How does a binder hold a surface made mostly of loops, where acidic side chains and exposed backbone groups lie among small hydrophobic patches? Any polar group it covers gives up water and needs a new partner. That is the problem posed by this site on a tautomerase/MIF superfamily protein from flowering plants (Mesangiospermae).

Target sequence: MPCLNLSTNVNLDGVDTSSILSEASSTVAKIIGKPENYVMIVLKGSVPMSFGGTEDPAAYGELVSIGGLNADVNKKLSAAVSAILETKLSVPKSRFFLKFYDTKDHQSQEYAQCLHALHQHY

Starting nanobody: DVQLVESGGGVVQPGGSLRLSCVASGYTFSIYAIGWYRQAPGKEREKVAHINYSGDADYADSAKGRFTISRDESKNTVYLQMNSLRPEDTAAYYCRALLRRTLRFYWGQGTLVTVSS

Predicted complex (target, then binder):
Amino acid sequence: MPCLNLSTNVNLDGVDTSSILSEASSTVAKIIGKPENYVMIVLKGSVPMSFGGTEDPAAYGELVSIGGLNADVNKKLSAAVSAILETKLSVPKSRFFLKFYDTKDHQSQEYAQCLHALHQHY
Amino acid sequence: DVQLVESGGGVVQPGGSLRLSCVASGYTFSIYAIGWYRQAPGKEREKVAHINYSGDADYADSAKGRFTISRDESKNTVYLQMNSLRPEDTAAYYCRALLRRTLRFYWGQGTLVTVSS
Repeated sequence: MPCLNLSTNVNLDGVDTSSILSEASSTVAKIIGKPENYVMIVLKGSVPMSFGGTEDPAAYGELVSIGGLNADVNKKLSAAVSAILETKLSVPKSRFFLKFYDTKDHQSQEYAQCLHALHQHY
Repeated sequence: DVQLVESGGGVVQPGGSLRLSCVASGYTFSIYAIGWYRQAPGKEREKVAHINYSGDADYADSAKGRFTISRDESKNTVYLQMNSLRPEDTAAYYCRALLRRTLRFYWGQGTLVTVSS
């Protein structure tokens, strides 16, 4: 079950967030090769955030998946998700970080808390 | 904050040209990104062109080669030069800015472009 948790300092008031969620969901499903019914996208705006000493537009994400992640997939996900955020929210690709967790053991306690990772703020 | 006022819309024949203007007032030095969107009747609003954070222009596929975005900082104005206009370019055109100070998007009220014989 892929879970993508995105946080940005950009204010989402008046933004078409349904379009962002829809595009992110279909994109993650396609690249990982899993049914979209198993994809969760979380998007939070107005999160206090700095990078390189500035509070210019930025984003941070975590993607947790039960299998399906590797170096090639992770590069494609980083490129595709960063493109969505740049296009929709004007977040520079150079100011977006995406961390990946591949939980190959579904019964491991350290990977059983996908929802906890989605609710953690930095 | 910022106010954005679009102008330059109108009725033009296919193959014609229009130049849209978006005049910004308020905290214009705080603008992080600014660009043009359009919404045709019955369709979702879509990006046309914008000047990104580095000052480079970025275009939707439908606009490439026909439209040019530019900025005149001395007049706090962003332009959209539209050439070789087609009936499918008929839409309300909106200016949108992202301000660094507020991290919020601001929209203009729009200007109507109609391309018909």

Numbering runs sequentially along each chain, not by an antibody scheme. All structures and effects on binding here are computed, not measured. Each variant is compared with the template, the best design so far.

## Variant 1

What follows from methionine in place of the binder's Tyr32 and tyrosine in place of Arg104?

Result: Predicted affinity falls sharply. Tyr32, in CDR1, lies against the target's Asp56, Pro57 and Pro92, whereas methionine misses Pro92. In CDR3, Tyr104 loses arginine's salt bridge to the target's Asp13. Rings pack well on proline, so losing one may matter, but the two effects cannot be separated.

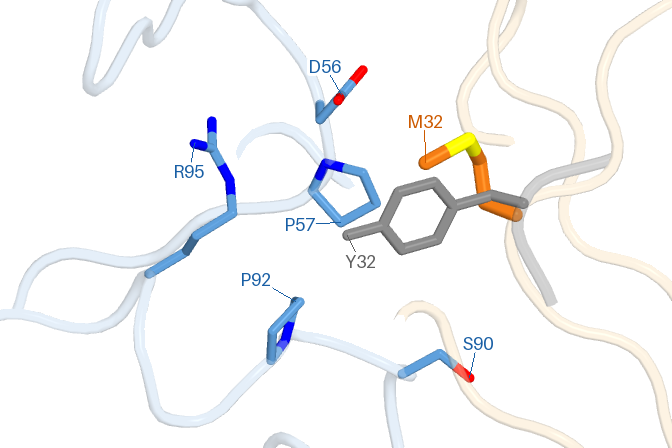
Methionine in place of Tyr32 near the target's Asp56, Pro57 and Pro92, with the old side chain gray, the new one orange and target residues blue. Each close-up shows one of several predicted models, with close polar atoms joined by dashes; a bond that most other predictions lack is treated as absent in the text.

## Variant 2

How does the binder fare with phenylalanine in place of Tyr32, glycine in place of Leu99 and lysine in place of Leu103?

Result: It ranks higher and becomes the template. Phe32 keeps the ring's contacts, while position 99 has no steady partner before or after. Lys103 retains leucine's packing and its backbone hydrogen bond to the target's Asn11, and adds a bond to the target's Glu55 backbone, a plausible gain. The binder's His50 and Arg96 also pick up hydrogen bonds.

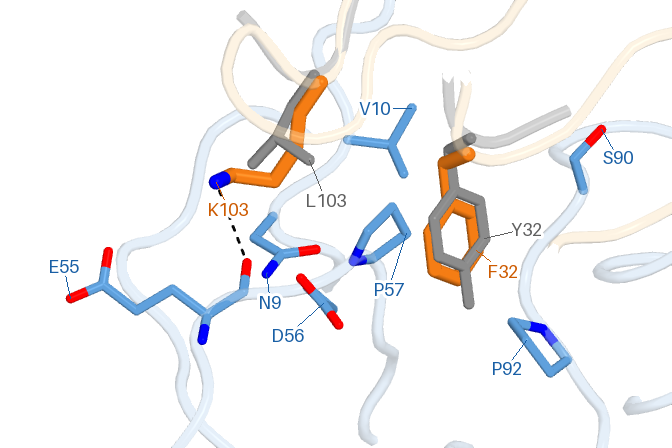
Lysine in place of Leu103 and phenylalanine in place of Tyr32, with the target's Glu55, Pro57 and Pro92.

## Variant 3

What about tyrosine in place of Phe32, histidine in place of Arg96 and arginine in place of Lys103?

Result: The set is predicted to be neutral, and the template stays. Either ring covers the same residues. Arg103 adds a salt bridge to the target's Glu55, while His96 loses arginine's bond to the target's Lys88 backbone. Gain and loss may cancel.

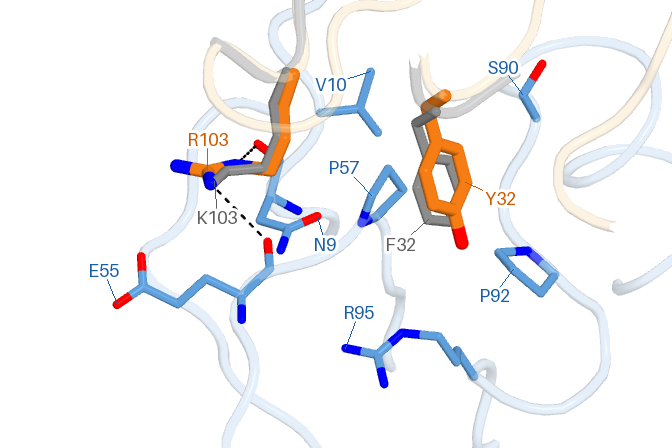
Arginine in place of Lys103 and tyrosine in place of Phe32, with the target's Asn9, Glu55 and Pro92.

## Variant 4

What happens with leucine in place of Phe32, valine in place of Ala33 and arginine in place of Lys103?

Result: These edits are predicted to weaken binding greatly and are discarded. Val33 gains packing on the target's Ser90, and Arg103 bonds to the target's Asn9 backbone. Leu32, however, keeps only Pro57 of the ring's partners, making it the likeliest cause.

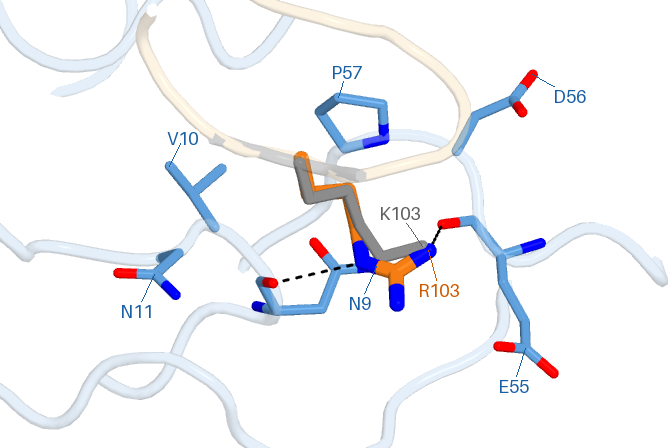
Arginine in place of Lys103, with the target's Asn9, Asn11 and Glu55.

## Variant 5

Where does arginine in place of Lys103 lead when paired with leucine in place of Phe105?

Result: Predicted affinity rises, and both edits carry forward. Arg103 donates hydrogen bonds to the target's backbone at both Asn9 and Glu55. Leu105 gives up the target's Val10 and Val15 but keeps Leu89, while framework residues Tyr37 and Lys47 now bond to the target's Thr87. Perhaps the smaller side chain lets the framework settle against that helix.

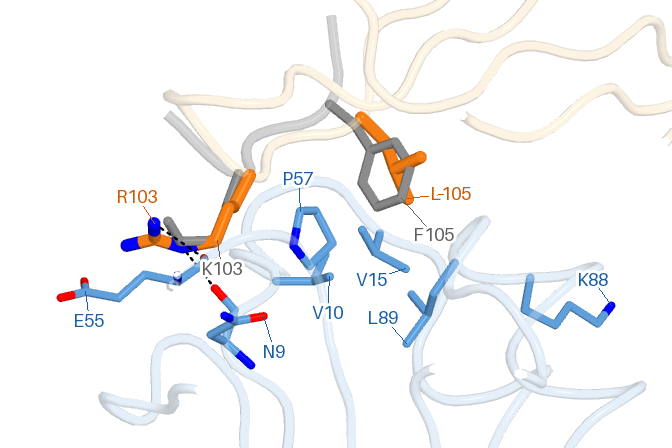
Arginine in place of Lys103 and leucine in place of Phe105, with the target's Asn9, Glu55 and Leu89.

## Variant 6

What is the effect of serine in place of Ala33, isoleucine in place of His50 and isoleucine in place of Leu98?

Result: The variant ranks lower and is set aside. Ser33, like alanine, only grazes the target's Ser90, and Ile98 keeps leucine's partners. Ile50, in CDR2, loses histidine's packing and hydrogen bond with Ser90, which may leave that residue poorly covered.

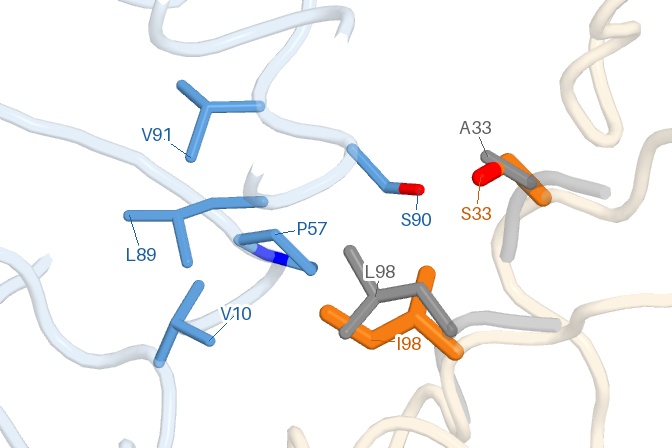
Isoleucine in place of Leu98 and serine in place of Ala33, with the target's Val10, Pro57 and Ser90.

## Variant 7

How does CDR3 respond to leucine in place of Arg96, threonine in place of Arg100, leucine in place of Arg103 and phenylalanine in place of Leu105?

Result: The edits are predicted to destabilize the complex severely, so none is kept. The arginines take with them hydrogen bonds to the target's Thr87, Lys88, Ser90, Asn9 and Glu55, and a salt bridge to its Asp56. Phe105 regains its old packing, but the binder shifts position. Losing so much polar pairing probably costs more than packing returns.

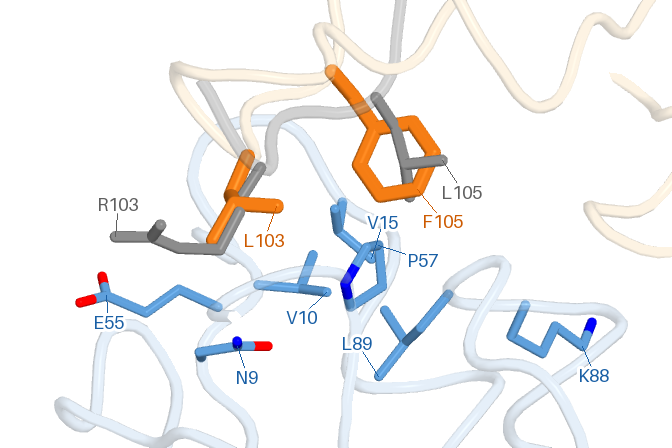
Leucine in place of Arg103 and phenylalanine in place of Leu105, with the target's Asn9, Val15 and Glu55.

## Variant 8

What comes of valine in place of Ala33, threonine in place of Asn52, leucine in place of Ala57 and serine in place of Asp58?

Result: The combination is predicted to be beneficial and becomes the template. Asp58 sits close to the target's Glu86, like charge against like; serine offers a hydrogen bond instead, and the binder's Lys47 now forms a salt bridge there. Val33 packs on the target's Ser90 as His50 lets go of it, while positions 52 and 57 make little or no contact. Relieved repulsion is a reasonable explanation, though no edit is isolated.

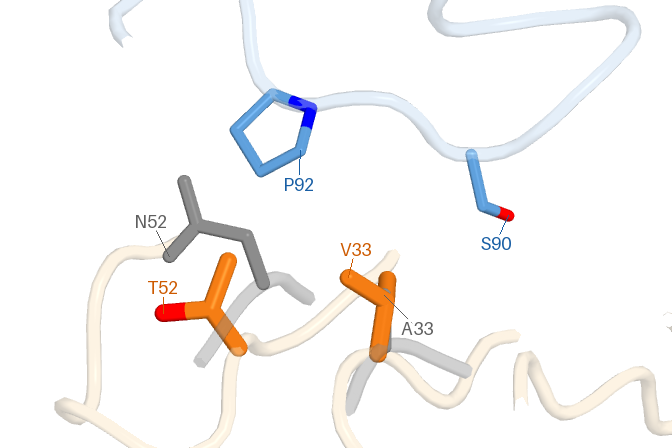
Valine in place of Ala33 and threonine in place of Asn52, with the target's Ser90 and Pro92.

## Variant 9

What do serine in place of Tyr53 and asparagine in place of Arg104 do?

Result: Predicted affinity holds level, as does the template. Position 53 has no steady contact either way. Asn104 trades the salt bridge with the target's Asp13 for a hydrogen bond to its Asn11, suggesting that the bridge is replaceable.

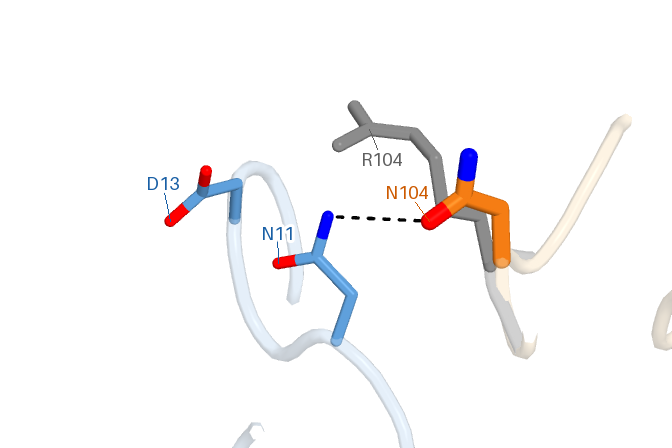
Asparagine in place of Arg104, with the target's Asn11 and Asp13.

## Variant 10

And serine in place of Thr102, with lysine in place of Arg103?

Result: This pair ranks about the same and is not adopted. Thr102 merely brushes the target, so little is lost there. Lys103 drops the bond to the target's Asn9 but keeps those to Glu55 and Asn11, which appear sufficient.

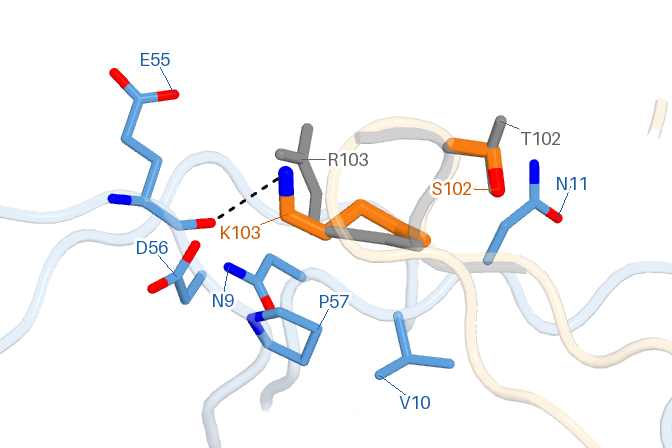
Lysine in place of Arg103 and serine in place of Thr102, with the target's Asn9, Asn11 and Glu55.

## Variant 11

How do histidine in place of Arg103 and leucine in place of Arg104 compare?

Result: They are predicted to be neutral, leaving the template unchanged. His103 bonds to the same target backbone groups as arginine, and Leu104 rests on the target's Asn11 without a salt bridge. Hydrogen bonding at 103 seems to matter more than charge at either position.

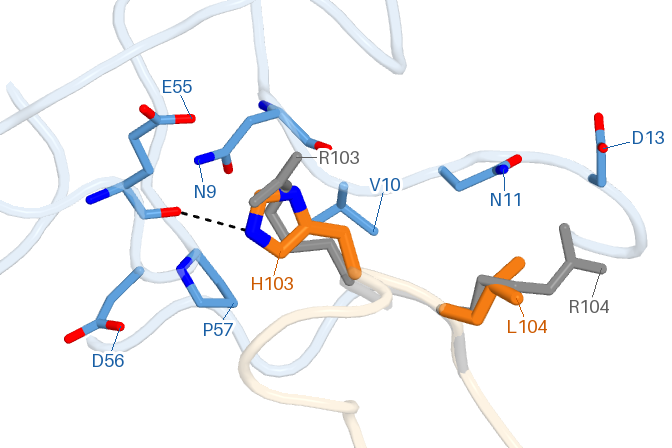
Histidine in place of Arg103 and leucine in place of Arg104, with the target's Asn9, Asn11 and Glu55.

## Variant 12

What of threonine in place of Gly99, isoleucine in place of Arg103 and leucine in place of Arg104?

Result: Predicted affinity falls, and the edits are dropped. Leu104 is tolerated in variant 11, which points to the other two. Ile103 packs, but its side chain cannot bond to the target's Asn9 or Glu55. Thr99 only skims the target's Pro57, though replacing glycine might strain the loop.

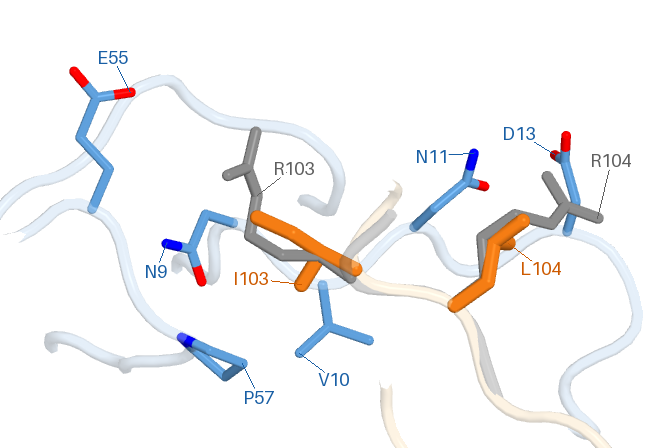
Isoleucine in place of Arg103 and leucine in place of Arg104, with the target's Asn9, Asp13 and Glu55.

## Variant 13

What happens with lysine in place of Ser58 and glutamine in place of Arg96?

Result: The pair is predicted to be deleterious and is not kept. Lys58 forms a salt bridge with the target's Glu86, but the binder's Lys47 loses its own, and the new charge lies near the target's Lys93. Gln96 still bonds to the target's Ser90 but not to the backbone of Thr87 and Lys88, where carbonyls at a helix end should suit arginine. Either edit could be responsible.

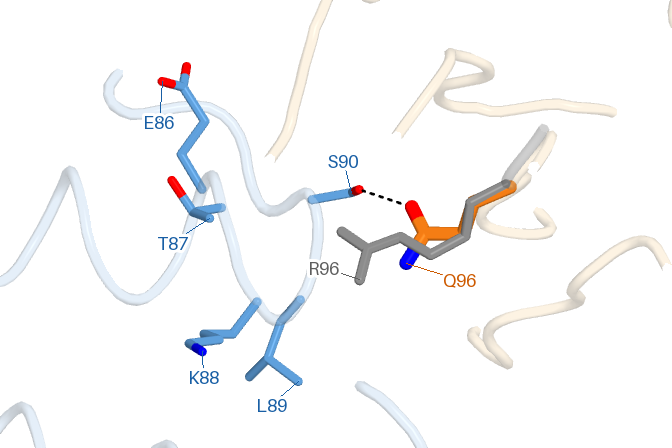
Glutamine in place of Arg96, with the target's Thr87, Lys88 and Ser90.

## Variant 14

How does CDR1 take asparagine in place of both Phe32 and Val33?

Result: The variant ranks far lower, and the template stands. Phe32 covers the target's Asp56, Pro57, Pro92 and Arg95; Asn32 holds none of them. Asn33 swaps packing for a hydrogen bond to the target's Ser90 backbone, and the binder's contacts with Glu86 disappear. Small polar groups seem a poor match for the prolines.

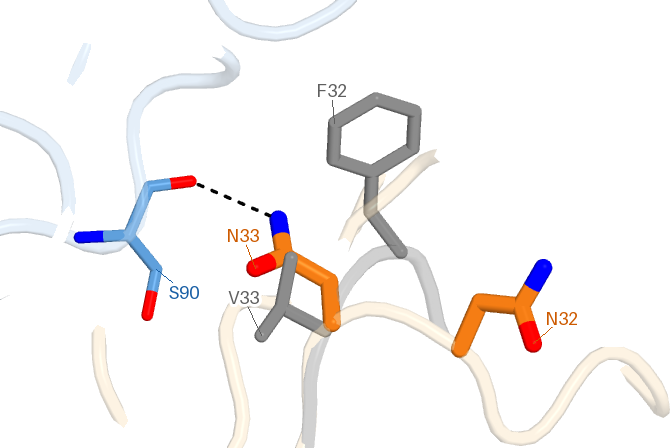
Asparagine in place of Phe32 and Val33 near the target's Ser90, with the old binder laid onto the new pose.

## Variant 15

What follows from arginine in place of Tyr53, aspartate in place of Ser58 and leucine in place of Arg103?

Result: These edits are predicted to weaken binding sharply and are left behind. Arg53, like tyrosine, finds no steady partner. Asp58 restores the repulsion with the target's Glu86, and Leu103 forfeits the bonds to its Asn9 and Glu55. The two penalties probably add up.

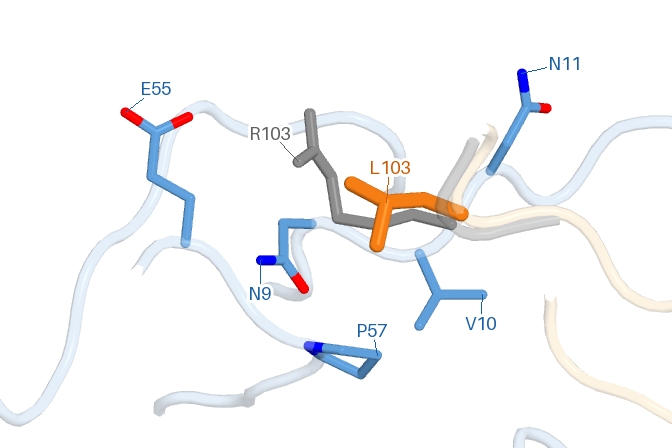
Leucine in place of Arg103, with the target's Asn9, Glu55 and Pro57.

## Variant 16

What about serine in place of Phe29, lysine in place of Arg103, asparagine in place of Arg104 and histidine in place of Leu105?

Result: Predicted affinity falls steeply, and the template remains. The complex cannot be modelled reliably, so contacts offer no explanation. Lys103 and Asn104 are each tolerated in earlier variants. His105 might suit the target's Leu89 poorly, or Phe29, which has no steady target contact, might be needed to support CDR1.

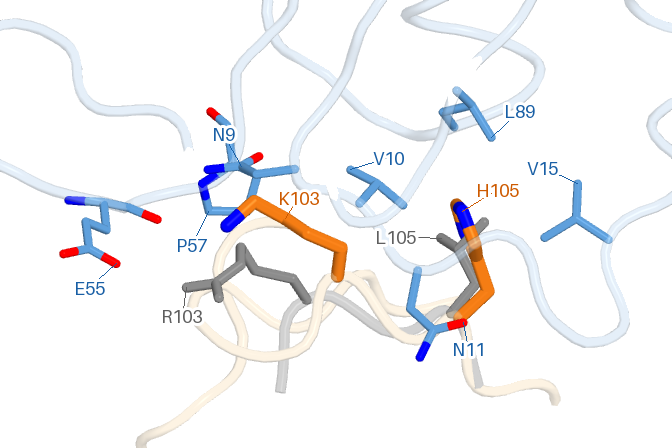
Lysine in place of Arg103 and histidine in place of Leu105 near the target's Glu55 and Leu89, with the variant laid onto the earlier design's pose.

## What the target wants

The best design is variant 8, which also carries the edits of variants 2 and 5. It ranks far higher than the start, and its interface is predicted with confidence.

Final nanobody: DVQLVESGGGVVQPGGSLRLSCVASGYTFSIFVIGWYRQAPGKEREKVAHITYSGDLSYADSAKGRFTISRDESKNTVYLQMNSLRPEDTAAYYCRALGRRTRRLYWGQGTLVTVSS

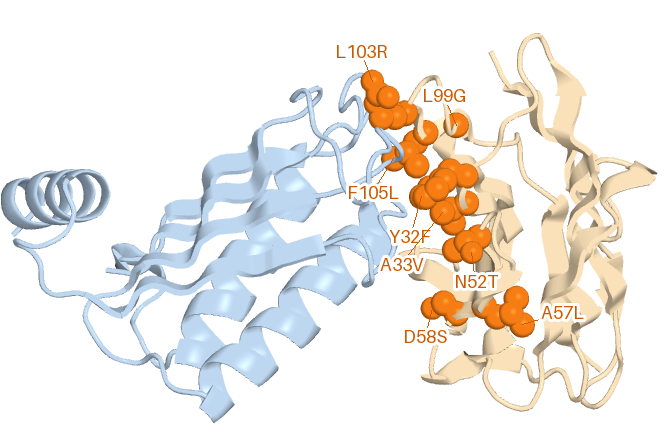
The whole final complex, with the target pale blue, the binder pale orange and side chains that differ from the start as orange spheres.

The predictions favor an aromatic ring at binder position 32, over the target's Pro57 and Pro92, and a hydrogen-bond donor at 103 (arginine, lysine or histidine) facing the target's Glu55 backbone. Leucines at 98 and 105 and valine at 33 supply packing. Along the target's helix, the favored arrangement has Arg96 and Tyr37 bonding to backbone, with Ser58 and Lys47 meeting Glu86. Arg100 pairs with the target's Asp56, though it is never tested alone, while position 104 accepts asparagine or leucine.

The predictions argue against a nonaromatic residue at 32, a purely hydrocarbon side chain at 103, an acid at 58, and stripping several CDR3 arginines while supplying no replacement hydrogen bonds. Since edits always come in groups, each of these preferences is an inference.